Teaching an antibody to read a strand and a charged helix

Some protein surfaces offer a binder one obvious handle. This one offers two unlike surfaces side by side: a strand with an exposed backbone and small nonpolar side chains, and a helix where greasy residues sit among lysines and an aspartate. A binder must satisfy both at once, burying the nonpolar parts without stranding the charged ones. The target is a DUF4160 domain-containing protein from Cyanobacteriota, and the binder is an antibody Fv, a heavy and a light variable domain.

Every structure and every outcome here comes from computation, not from the bench, so real binding may differ.

Target sequence: MKVLEDLKKNLFVYIYTNDHIPCHVHVFKGRKNDTNQKEVKINIGSEEERPSVVVANPNMKNKDIIDALKLVAANQEMLLRKWQEIHGIQELGD

Starting antibody, heavy and light chains: VH: EVQLVESGGGLVQPGGSLRLSCAASGFTISDYDMNWVRQAPGKGLEWVGFIDSDEDDTTTEYSTSVKGRFTISRDNSKNTLYLQMNSLRAEDTAVYYCARAGNYFSLDFWGQGTLVTVSS VL: DIQMTQSPSSLSASVGDRVTITCRASSSVSRVHWYQQKPGKAPKLLIYDASSLQSGVPSRFSGSGSGTDYTLTISSLQPEDFATYYCQQSSSLQLTFGQGTKLEIK

Predicted structure:
Amino acid sequence: MKVLEDLKKNLFVYIYTNDHIPCHVHVFKGRKNDTNQKEVKINIGSEEERPSVVVANPNMKNKDIIDALKLVAANQEMLLRKWQEIHGIQELGD
Amino acid sequence: EVQLVESGGGLVQPGGSLRLSCAASGFTISDYDMNWVRQAPGKGLEWVGFIDSDEDDTTTEYSTSVKGRFTISRDNSKNTLYLQMNSLRAEDTAVYYCARAGNYFSLDFWGQGTLVTVSS
Amino acid sequence: DIQMTQSPSSLSASVGDRVTITCRASSSVSRVHWYQQKPGKAPKLLIYDASSLQSGVPSRFSGSGSGTDYTLTISSLQPEDFATYYCQQSSSLQLTFGQGTKLEIK
């Protein structure tokens, strides 16, 4: 599920429904439909821990990774909340 | 041949300011993320900060020990990296290295260092 | 910030020995690099991204690890390997070095 984007940097942030702890996001440079996609997987961190790279595809440049880490850091609280909404306790009304 | 040469080190009093230079040759400095790393006498390496290669939307990052006091910049026409150090403290005494970032942000080339001594 | 803790702080070994130096991160990291520094010289990159050998570095140096635990191995120690070794993480934008391991050759 796309949860955040930065159109000026051409970055797109996803949280997948099948992902597990630690809480992380997948950040793409450009569109997700390319088989040679520029992707970095980033641990979101916490209030006391900055975001960090889990793995990056070899074609993702240092600048794109820096921008991805900054984007995640600036939105850390929101991304953690979204991650819990997607993977945490679900209360289905009715 | 890749070379990095630091200069501008010296003796300065606490609260003073100093600007370090790092002249690059054998590569274009604006193509690489550039770092400053320091080493207090007899101690280990401590990362100081970096400036990325993006000329349009430049990112700088600083260690918590220097943030707000130190500023990294570059002059691409002189192929030179700078470190402006303000409000210097005794714990800033160190050899200061400039270093080029390569694959995975590893520091693949280093200068010889320049000594900064902060003492009354 | 992610703290990198090296072990041992120092060691002595003989030429031909297999030497292993460890680096433990305070939280999970993925991008760990190893540097060699000889007295009075600048550091030199040996291993990047845990296990990739830097160009021009002898094949007796190798790296491994994941998560919080990383190792640098010298398979057959040579006299020129007398130095201090540092690990460093670049998984976060706050880069941090280990405190160093001093290797002395008997």

Antibody residues are numbered sequentially along each chain, not by an antibody scheme. On the target, the strand side runs through Ser52, Val53, Val54 and Ala56, and the helix side presents Asn62, Lys63, Ile66, Asp67, Leu69 and Lys70. Lys9, Glu49 and Arg50 lie in nearby loops. At the start, the heavy chain mostly covers the helix: Phe50 and Phe105 pack on Ile66, while Asp52, Asp54 and Asp57 face the lysines. The light chain follows the strand, with Ser91 pairing backbone to backbone with Val53.

Each round tries one or more mutations on the baseline, meaning the best design so far. A variant becomes the new baseline only if it is predicted to bind better.

Problem: The first round combines heavy p.Asp33Leu/p.Phe50Leu with light p.Leu93Ile, in CDR-H1, CDR-H2 and CDR-L3. Claim: this variant and the baseline are predicted to bind the target about equally. True or false?

Solution: False; the variant is predicted to bind worse, so the starting design remains the baseline. Heavy Asp33 only grazes target Asn62 and Ile66, whereas Leu33 packs against both. Leu50 still packs on Ile66, as Phe50 did. Light Leu93 covers Ile66 and Leu69; Ile93 shifts to Leu69 and Lys70. Elsewhere, heavy Glu61 gains a salt bridge with Lys70, but heavy Thr59 loses its packing on Ile66 and its hydrogen bond to Lys70. Those losses may outweigh the added greasy contact, though the three mutations can't be separated.

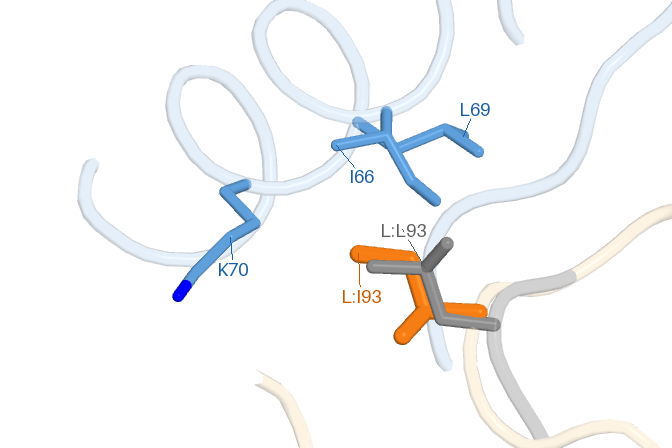
Light p.Leu93Ile in close-up, with the old side chain gray, the new one orange and target residues Ile66, Leu69 and Lys70 blue. The close-ups each come from a single predicted structure, whose polar contacts are dashed; a bond that most other predictions lack is treated as absent in the text.

Problem: Heavy Phe105 sits in CDR-H3, over the helix. Is the heavy p.Phe105Ile variant worth pursuing for predicted binding?

Solution: Not for binding; it is predicted to be about unchanged, and the baseline stays. Phe105 packs on target Asn62 and Ile66, and Ile105 does the same. Nearby, heavy Asp54 loses its packing and salt bridge with Lys63, while heavy Glu55 gains a salt bridge with Lys61. Ile is smaller than Phe and not aromatic, but it is still nonpolar, which may be enough to keep Ile66 covered.

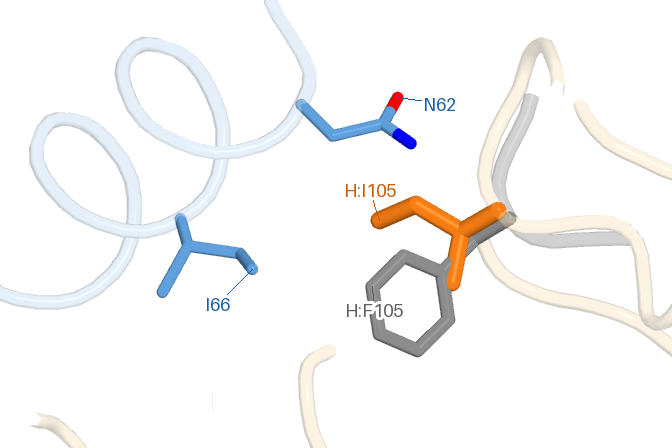
Heavy p.Phe105Ile in close-up, with target residues Asn62 and Ile66.

Problem: This round joins heavy p.Phe50Leu/p.Gly102Leu, in CDR-H2 and CDR-H3, with light p.Leu93Ile in CDR-L3. What's the predicted verdict?

Solution: Unfavourable, with much weaker binding predicted; the baseline stays. Heavy Phe50 packs on target Ile66, but here Leu50 hardly reaches it. Light Ile93 gives up Ile66 and Leu69 and packs on Lys70 instead. Heavy Leu102 keeps the backbone hydrogen bond to Asn62 that Gly102 made. Heavy Glu61 gains a salt bridge with Lys70 as heavy Thr59 loses its hydrogen bond there. A likely reason is that the smaller Leu50 leaves Ile66 poorly covered, but the round doesn't isolate it.

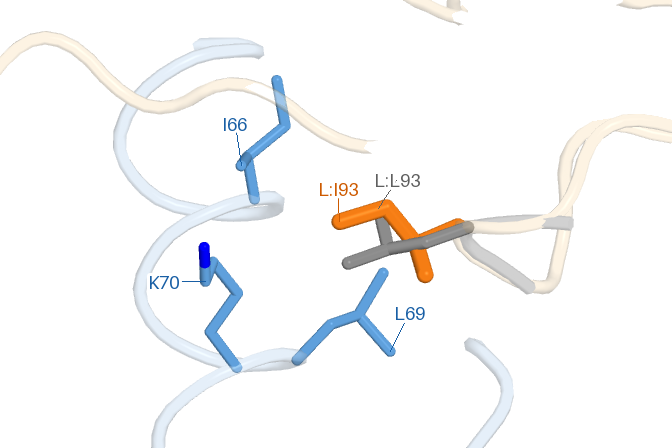
Light p.Leu93Ile in close-up, with target residues Ile66, Leu69 and Lys70.

Problem: The next variant carries heavy p.Asp33Pro in CDR-H1 and light p.Ser28Asn/p.Ser91Gln in CDR-L1 and CDR-L3. Is it predicted to help or hurt?

Solution: It hurts, and badly; the baseline stays. In the baseline, heavy Asp33 lightly touches target Asn62 and Ile66, light Ser28 lightly touches Ser52, and light Ser91 pairs its backbone with that of Val53. The model can't place the variant reliably on the target, so its new contacts can't be read. One plausible cause is that Gln91 is bulkier than Ser where the light chain lies close to the strand.

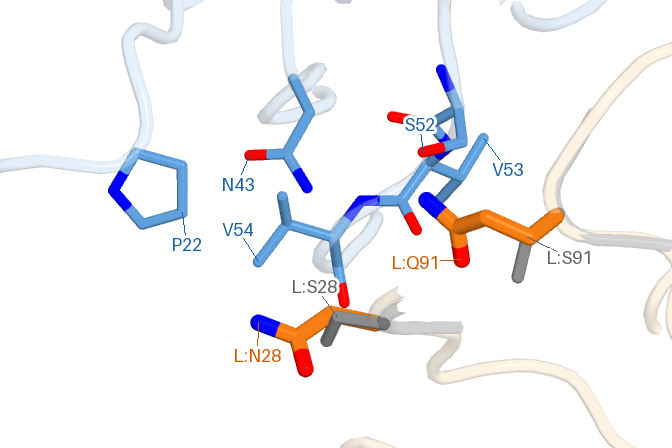
Light p.Ser91Gln and p.Ser28Asn, laid onto the earlier design's pose, with target residues including Ser52, Val53 and Val54.

Problem: Heavy p.Ile29Phe/p.Ser53Asn/p.Gly102Leu changes one residue in each heavy-chain CDR. Would swapping the baseline for this variant improve our predicted hit against the target?

Solution: Yes, an improvement is predicted, and this variant becomes the new baseline. The contacts say little about why. Neither residue 29 nor residue 53 holds a steady contact with the target before or after the change, and Leu102 keeps Gly102's backbone hydrogen bond to target Asn62. The gain belongs to the trio, since no member was tried alone. It does show that Leu102 can sit in a good design, even though it also appeared in a poor combination earlier.

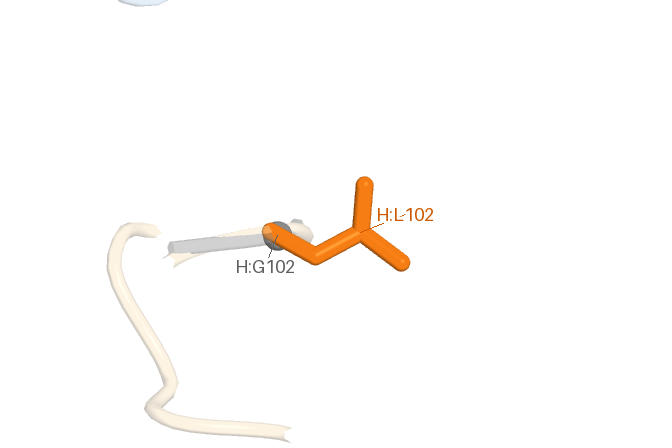
Heavy p.Gly102Leu in close-up; no target residue is close enough to be drawn.

Problem: On the new baseline, heavy p.Phe105Tyr in CDR-H3 is joined by light p.Ser30Leu/p.Ser91Lys in CDR-L1 and CDR-L3. True or false: relative to the baseline, this would favor predicted binding to the target.

Solution: False; it is predicted to disfavor binding strongly, and the baseline stays. Before the change, heavy Phe105 packs on target Asn62 and Ile66. Light Ser30 packs on Val54, and its side chain hydrogen-bonds to the backbone of Val53 and Val54; light Ser91 pairs with Val53 through its backbone. The variant has no reliable placement to compare. Leu30 has no polar group in its side chain to replace Ser30's hydrogen bonds, which may contribute.

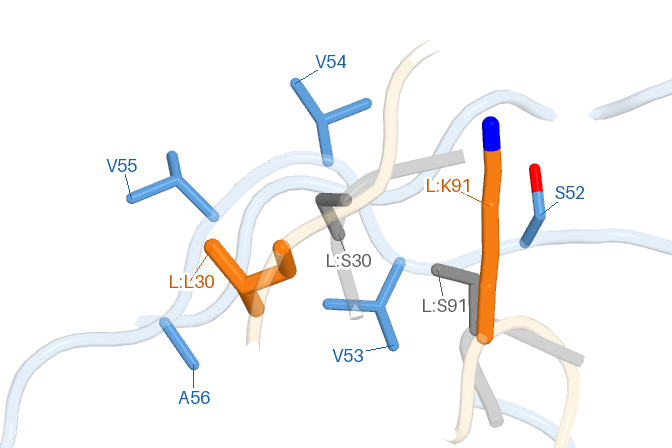
Light p.Ser30Leu and p.Ser91Lys in close-up, with target residues Ser52, Val53, Val54, Val55 and Ala56.

Problem: Heavy Phe105 is now changed alone, to a small polar residue. Claim: the heavy p.Phe105Ser variant and the baseline are predicted to bind about equally. True or false?

Solution: False; the variant is predicted to bind far worse, and the baseline stays. Phe105 packs on target Asn62 and Ile66. Ser105 keeps only a hydrogen bond to Asn62, while light Leu93 newly packs on Lys70. With a single mutation, the loss can be assigned to this position. Ser is probably too small and polar to cover Ile66, whereas nonpolar Ile managed it earlier.

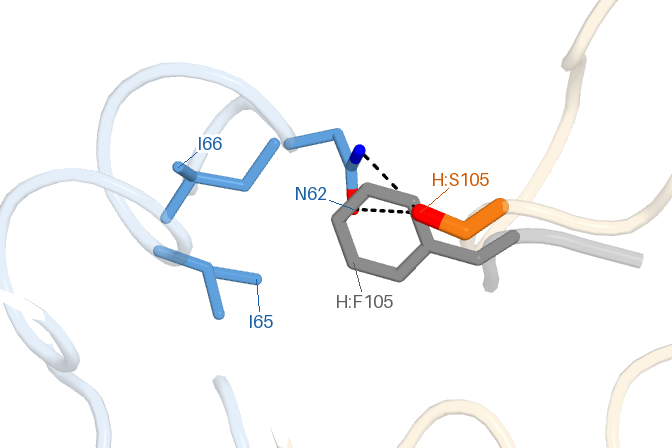
Heavy p.Phe105Ser in close-up, with target residues Asn62, Ile65 and Ile66.

Problem: This round pairs heavy p.Tyr104Phe in CDR-H3 with light p.Arg31Glu/p.Ser92Lys in CDR-L1 and CDR-L3. Is the variant worth pursuing for predicted binding?

Solution: No, it is predicted to bind worse, and the baseline stays. Some contacts actually improve: heavy Phe104 packs on target Ala56, where Tyr104 only brushed Asn62, and heavy Phe105 adds packing on Ile65. Light Lys92 forms a salt bridge with Glu49 and packs on Ser52, where Ser92 made only slight contact with Pro51 and Ser52. Light Glu31 still packs on Val53, as Arg31 did. Against this, light Ser27 loses its hydrogen bond to Glu49 and light Gln94 its packing on Arg50. Perhaps the new salt bridge doesn't repay those losses.

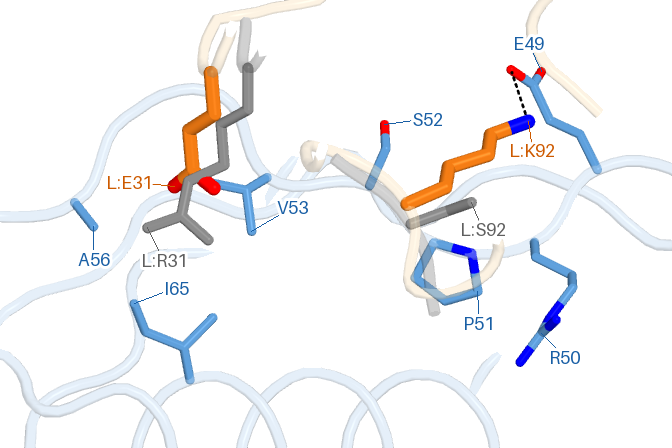
Light p.Ser92Lys and p.Arg31Glu in close-up, with target residues including Glu49, Arg50, Ser52 and Val53.

Problem: Three positive or potentially positive charges are out of the question for no one here: heavy p.Tyr104Arg in CDR-H3 meets light p.Ser27Lys/p.Ser91Arg in CDR-L1 and CDR-L3. What's the predicted verdict?

Solution: Unfavourable, with far weaker binding predicted; the baseline stays. Heavy Tyr104 had brushed target Asn62, light Ser27 had hydrogen-bonded to Glu49, and light Ser91 had paired its backbone with Val53. None of the replacements can be placed with confidence. Arg91 is, once more, much larger than Ser beside the strand, which may make that pairing hard to keep, but the other two mutations could share the blame.

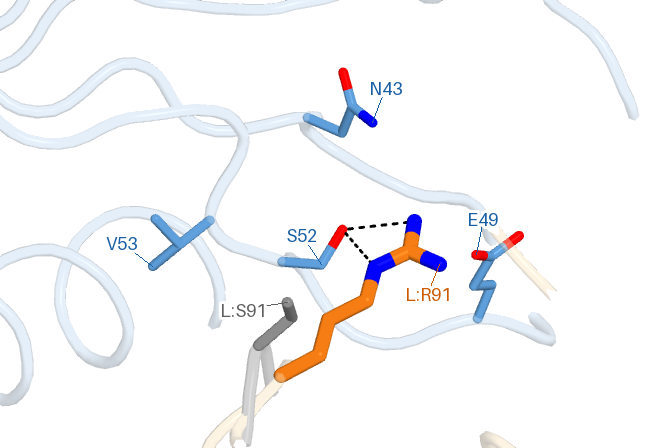
Light p.Ser91Arg in close-up, with target residues Asn43, Glu49, Ser52 and Val53.

Problem: Heavy p.Asn103Pro in CDR-H3 is combined with light p.Arg31Ile/p.Gln94Pro in CDR-L1 and CDR-L3. Is this predicted to help or hurt?

Solution: It helps, and the variant becomes the new baseline. Light Ile31 still packs on target Val53, as Arg31 did, and light Pro94 still packs on Arg50, as Gln94 did. Heavy Pro103 touches Asn62 slightly, where Asn103 had no steady contact. The heavy chain also resettles: Asp33 hydrogen-bonds to Asn62, Phe50 packs on Asn62 and Asp52 packs on Lys63. In exchange, the Asp54 salt bridge with Lys63 and the Thr59 hydrogen bond to Lys70 disappear. Nonpolar Ile31 may suit Val53 better than charged Arg, though the gain is shared by all three.

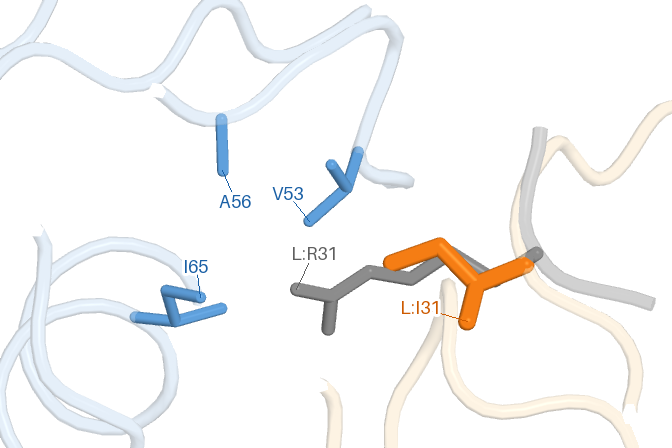
Light p.Arg31Ile in close-up, with target residues Val53, Ala56 and Ile65.

Problem: Heavy p.Phe50Trp/p.Asp57Glu/p.Thr59Phe rebuilds much of CDR-H2. Would swapping the baseline for this variant improve our predicted hit?

Solution: No, it is a large predicted setback, and the baseline stays. Heavy Trp50 keeps Phe50's packing on target Asn62, Lys63 and Ile66. Asp57, however, had salt bridges with Lys9 and Lys63 and a backbone hydrogen bond to Lys63; Glu57 has no steady contact. Thr59 had packed on Lys63, Ile66 and Asp67 and hydrogen-bonded to Asp67, while Phe59 only packs on Lys63. The lost salt bridges are a likely factor: Glu carries the same charge as Asp, but its longer side chain doesn't restore them here.

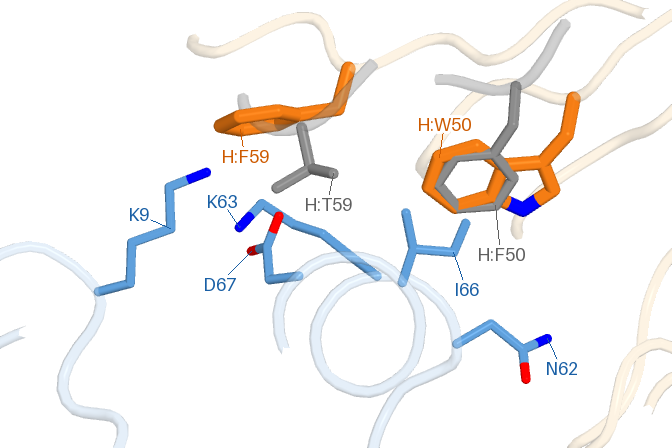
Heavy p.Phe50Trp and p.Thr59Phe in close-up, with target residues Lys9, Asn62, Lys63, Ile66 and Asp67.

Problem: Heavy Thr58 sits between those two CDR-H2 positions. True or false: relative to the baseline, heavy p.Thr58Val would favor predicted binding.

Solution: False; binding is predicted to be about unaffected, and the baseline stays. Thr58 makes only slight contact with target Lys9, and Val58 only slight contact with Lys63. Light Ser27 also loses its packing on Glu49. Since residue 58 does little at the interface either way, trading its hydroxyl for a methyl probably has little to disturb.

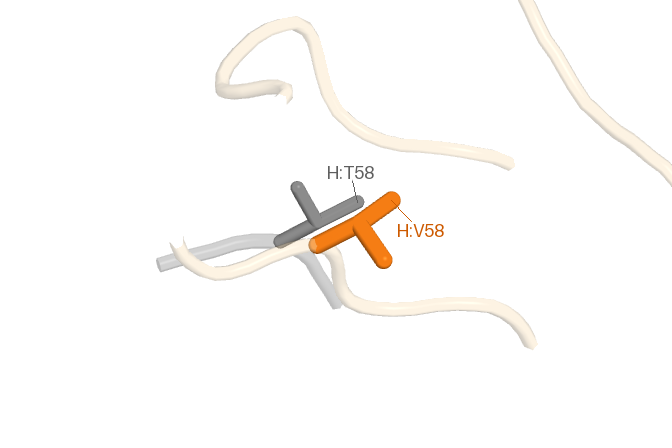
Heavy p.Thr58Val in close-up; no target residue is close enough to be drawn.

Problem: Heavy p.Asp54Ser/p.Thr59Arg, both in CDR-H2, comes with light p.Ser91Leu in CDR-L3. Claim: this variant and the baseline are predicted to bind about equally. True or false?

Solution: False; the variant is predicted to bind far worse, and the baseline stays. Heavy Asp54 now only grazes target Lys63, so it had little to lose. Heavy Thr59 packs on Lys63, Ile66 and Asp67 and hydrogen-bonds to Asp67, and light Ser91 holds its backbone pairing with Val53. The variant can't be placed reliably. Arg59 would bring a positive charge close to Lys63, a plausible source of repulsion, but Leu91 is also bulkier than Ser.

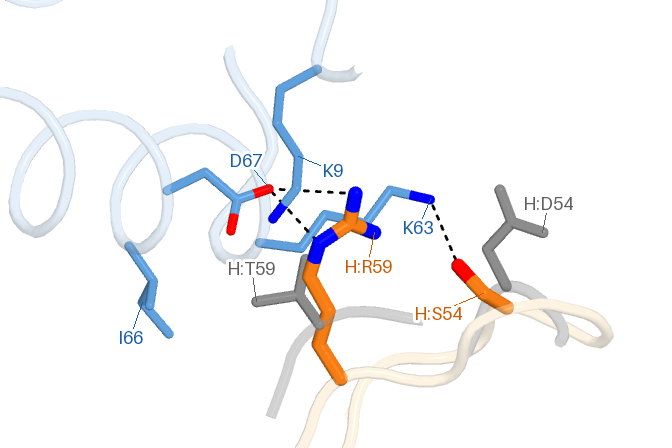
Heavy p.Thr59Arg and p.Asp54Ser in close-up, with target residues Lys9, Lys63, Ile66 and Asp67.

Problem: Light Leu95 lies in CDR-L3, just past the residues that touch the target. Is the light p.Leu95Phe variant worth pursuing for predicted binding?

Solution: Yes, it is predicted to bind better, and it becomes the new baseline. The mutation acts alone, so the gain is its own, yet neither Leu95 nor Phe95 has a steady contact with the target. Nearby, light Leu93 gains a backbone hydrogen bond to target Arg50 and loses its packing on Lys70. Heavy Phe105 loses a backbone hydrogen bond to Asn62, and light Ser27 its packing on Glu49. That mixed tally doesn't explain the improvement; an indirect effect on the loop's shape is possible but not shown.

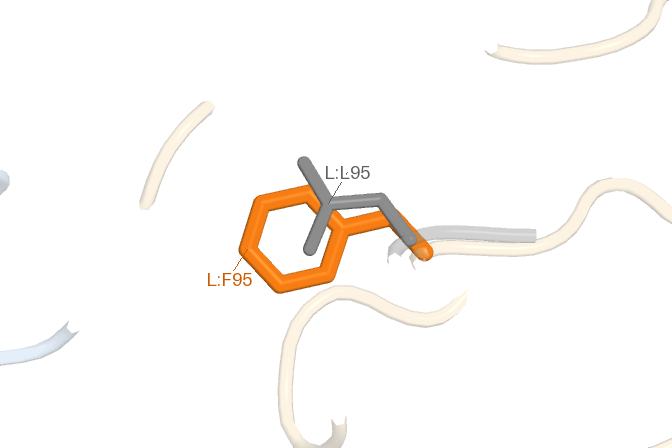
Light p.Leu95Phe in close-up; no target residue is close enough to be drawn.

Problem: Heavy p.Asp33Ser/p.Asp52Thr, in CDR-H1 and CDR-H2, is tried with light p.Ile31Arg, which restores the original CDR-L1 residue. What's the predicted verdict?

Solution: Unfavourable, with far weaker binding predicted; the baseline stays. Heavy Asp33 hydrogen-bonds to target Asn62, but Ser33 barely meets it. Thr52 still packs on Lys63, as Asp52 did. Light Ile31 packs on Val53, while Arg31 makes only slight contact with Val54, Val55 and Ala56. Heavy Phe50 stops packing on Asn62, and heavy Thr59 loses its hydrogen bond to Lys63 and its packing on Ile66, despite new packing on Lys63 by Asp54 and Asp57. Removing two negative charges near a lysine-bearing helix may be costly, but the mutations aren't separated.

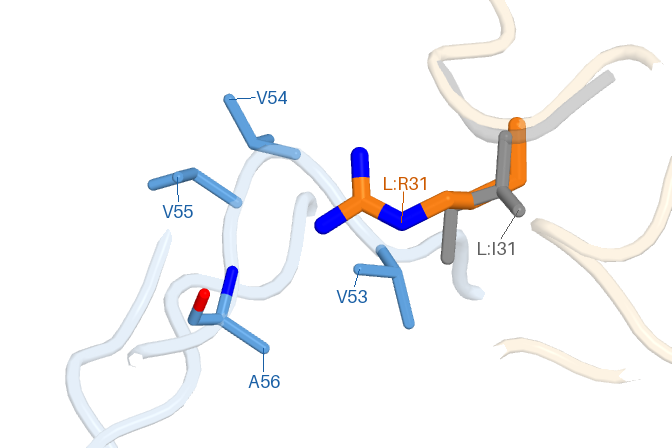
Light p.Ile31Arg in close-up, with target residues Val53, Val54, Val55 and Ala56.

The overall best is therefore the baseline set by light p.Leu95Phe, which also carries the mutations from the two earlier improvements. It is predicted to bind far better than the starting antibody, with a confidently modelled interface.

Final antibody, heavy and light chains: VH: EVQLVESGGGLVQPGGSLRLSCAASGFTFSDYDMNWVRQAPGKGLEWVGFIDNDEDDTTTEYSTSVKGRFTISRDNSKNTLYLQMNSLRAEDTAVYYCARALPYFSLDFWGQGTLVTVSS VL: DIQMTQSPSSLSASVGDRVTITCRASSSVSIVHWYQQKPGKAPKLLIYDASSLQSGVPSRFSGSGSGTDYTLTISSLQPEDFATYYCQQSSSLPFTFGQGTKLEIK

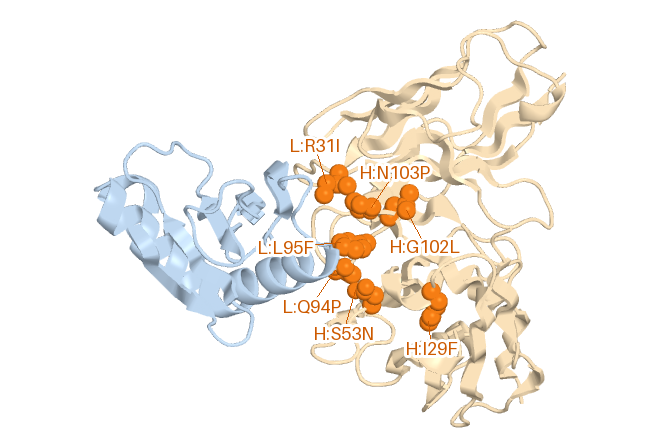
The whole final complex, with the target pale blue, the binder pale orange and the side chains that differ from the start shown as orange spheres.

What does this target want from a binder? On the helix side, the predictions favor a nonpolar side chain at heavy 105 to cover Ile66: Phe and Ile both serve, and Ser alone is enough to spoil the design. Heavy Phe50 does similar work; Leu appeared only in losing combinations, and Trp kept the packing in a variant that failed with other changes.

Around those greasy contacts, the lysines favor acidic partners. Heavy Asp57 bridges Lys9 and Lys63, and Glu didn't reproduce this in the one combination tried. Asp33 and Asp52 also look worth keeping, since every variant that replaced either did worse, though always with company. Heavy Thr59, small and polar, meets Lys63 and Asp67; Phe and Arg there both came with large losses.

On the strand side, the predictions favor a small residue at light 91, where the backbone pairs with Val53. Gln, Lys, Arg and Leu all appeared in variants that fell far behind, though never alone. Light Ser30 offers side-chain hydrogen bonds to the strand's backbone, and nonpolar Ile31 rests on Val53. Finally, positions without direct contact still matter: light Phe95 helps for reasons the contacts don't reveal, so a residue that misses the target isn't necessarily one to ignore.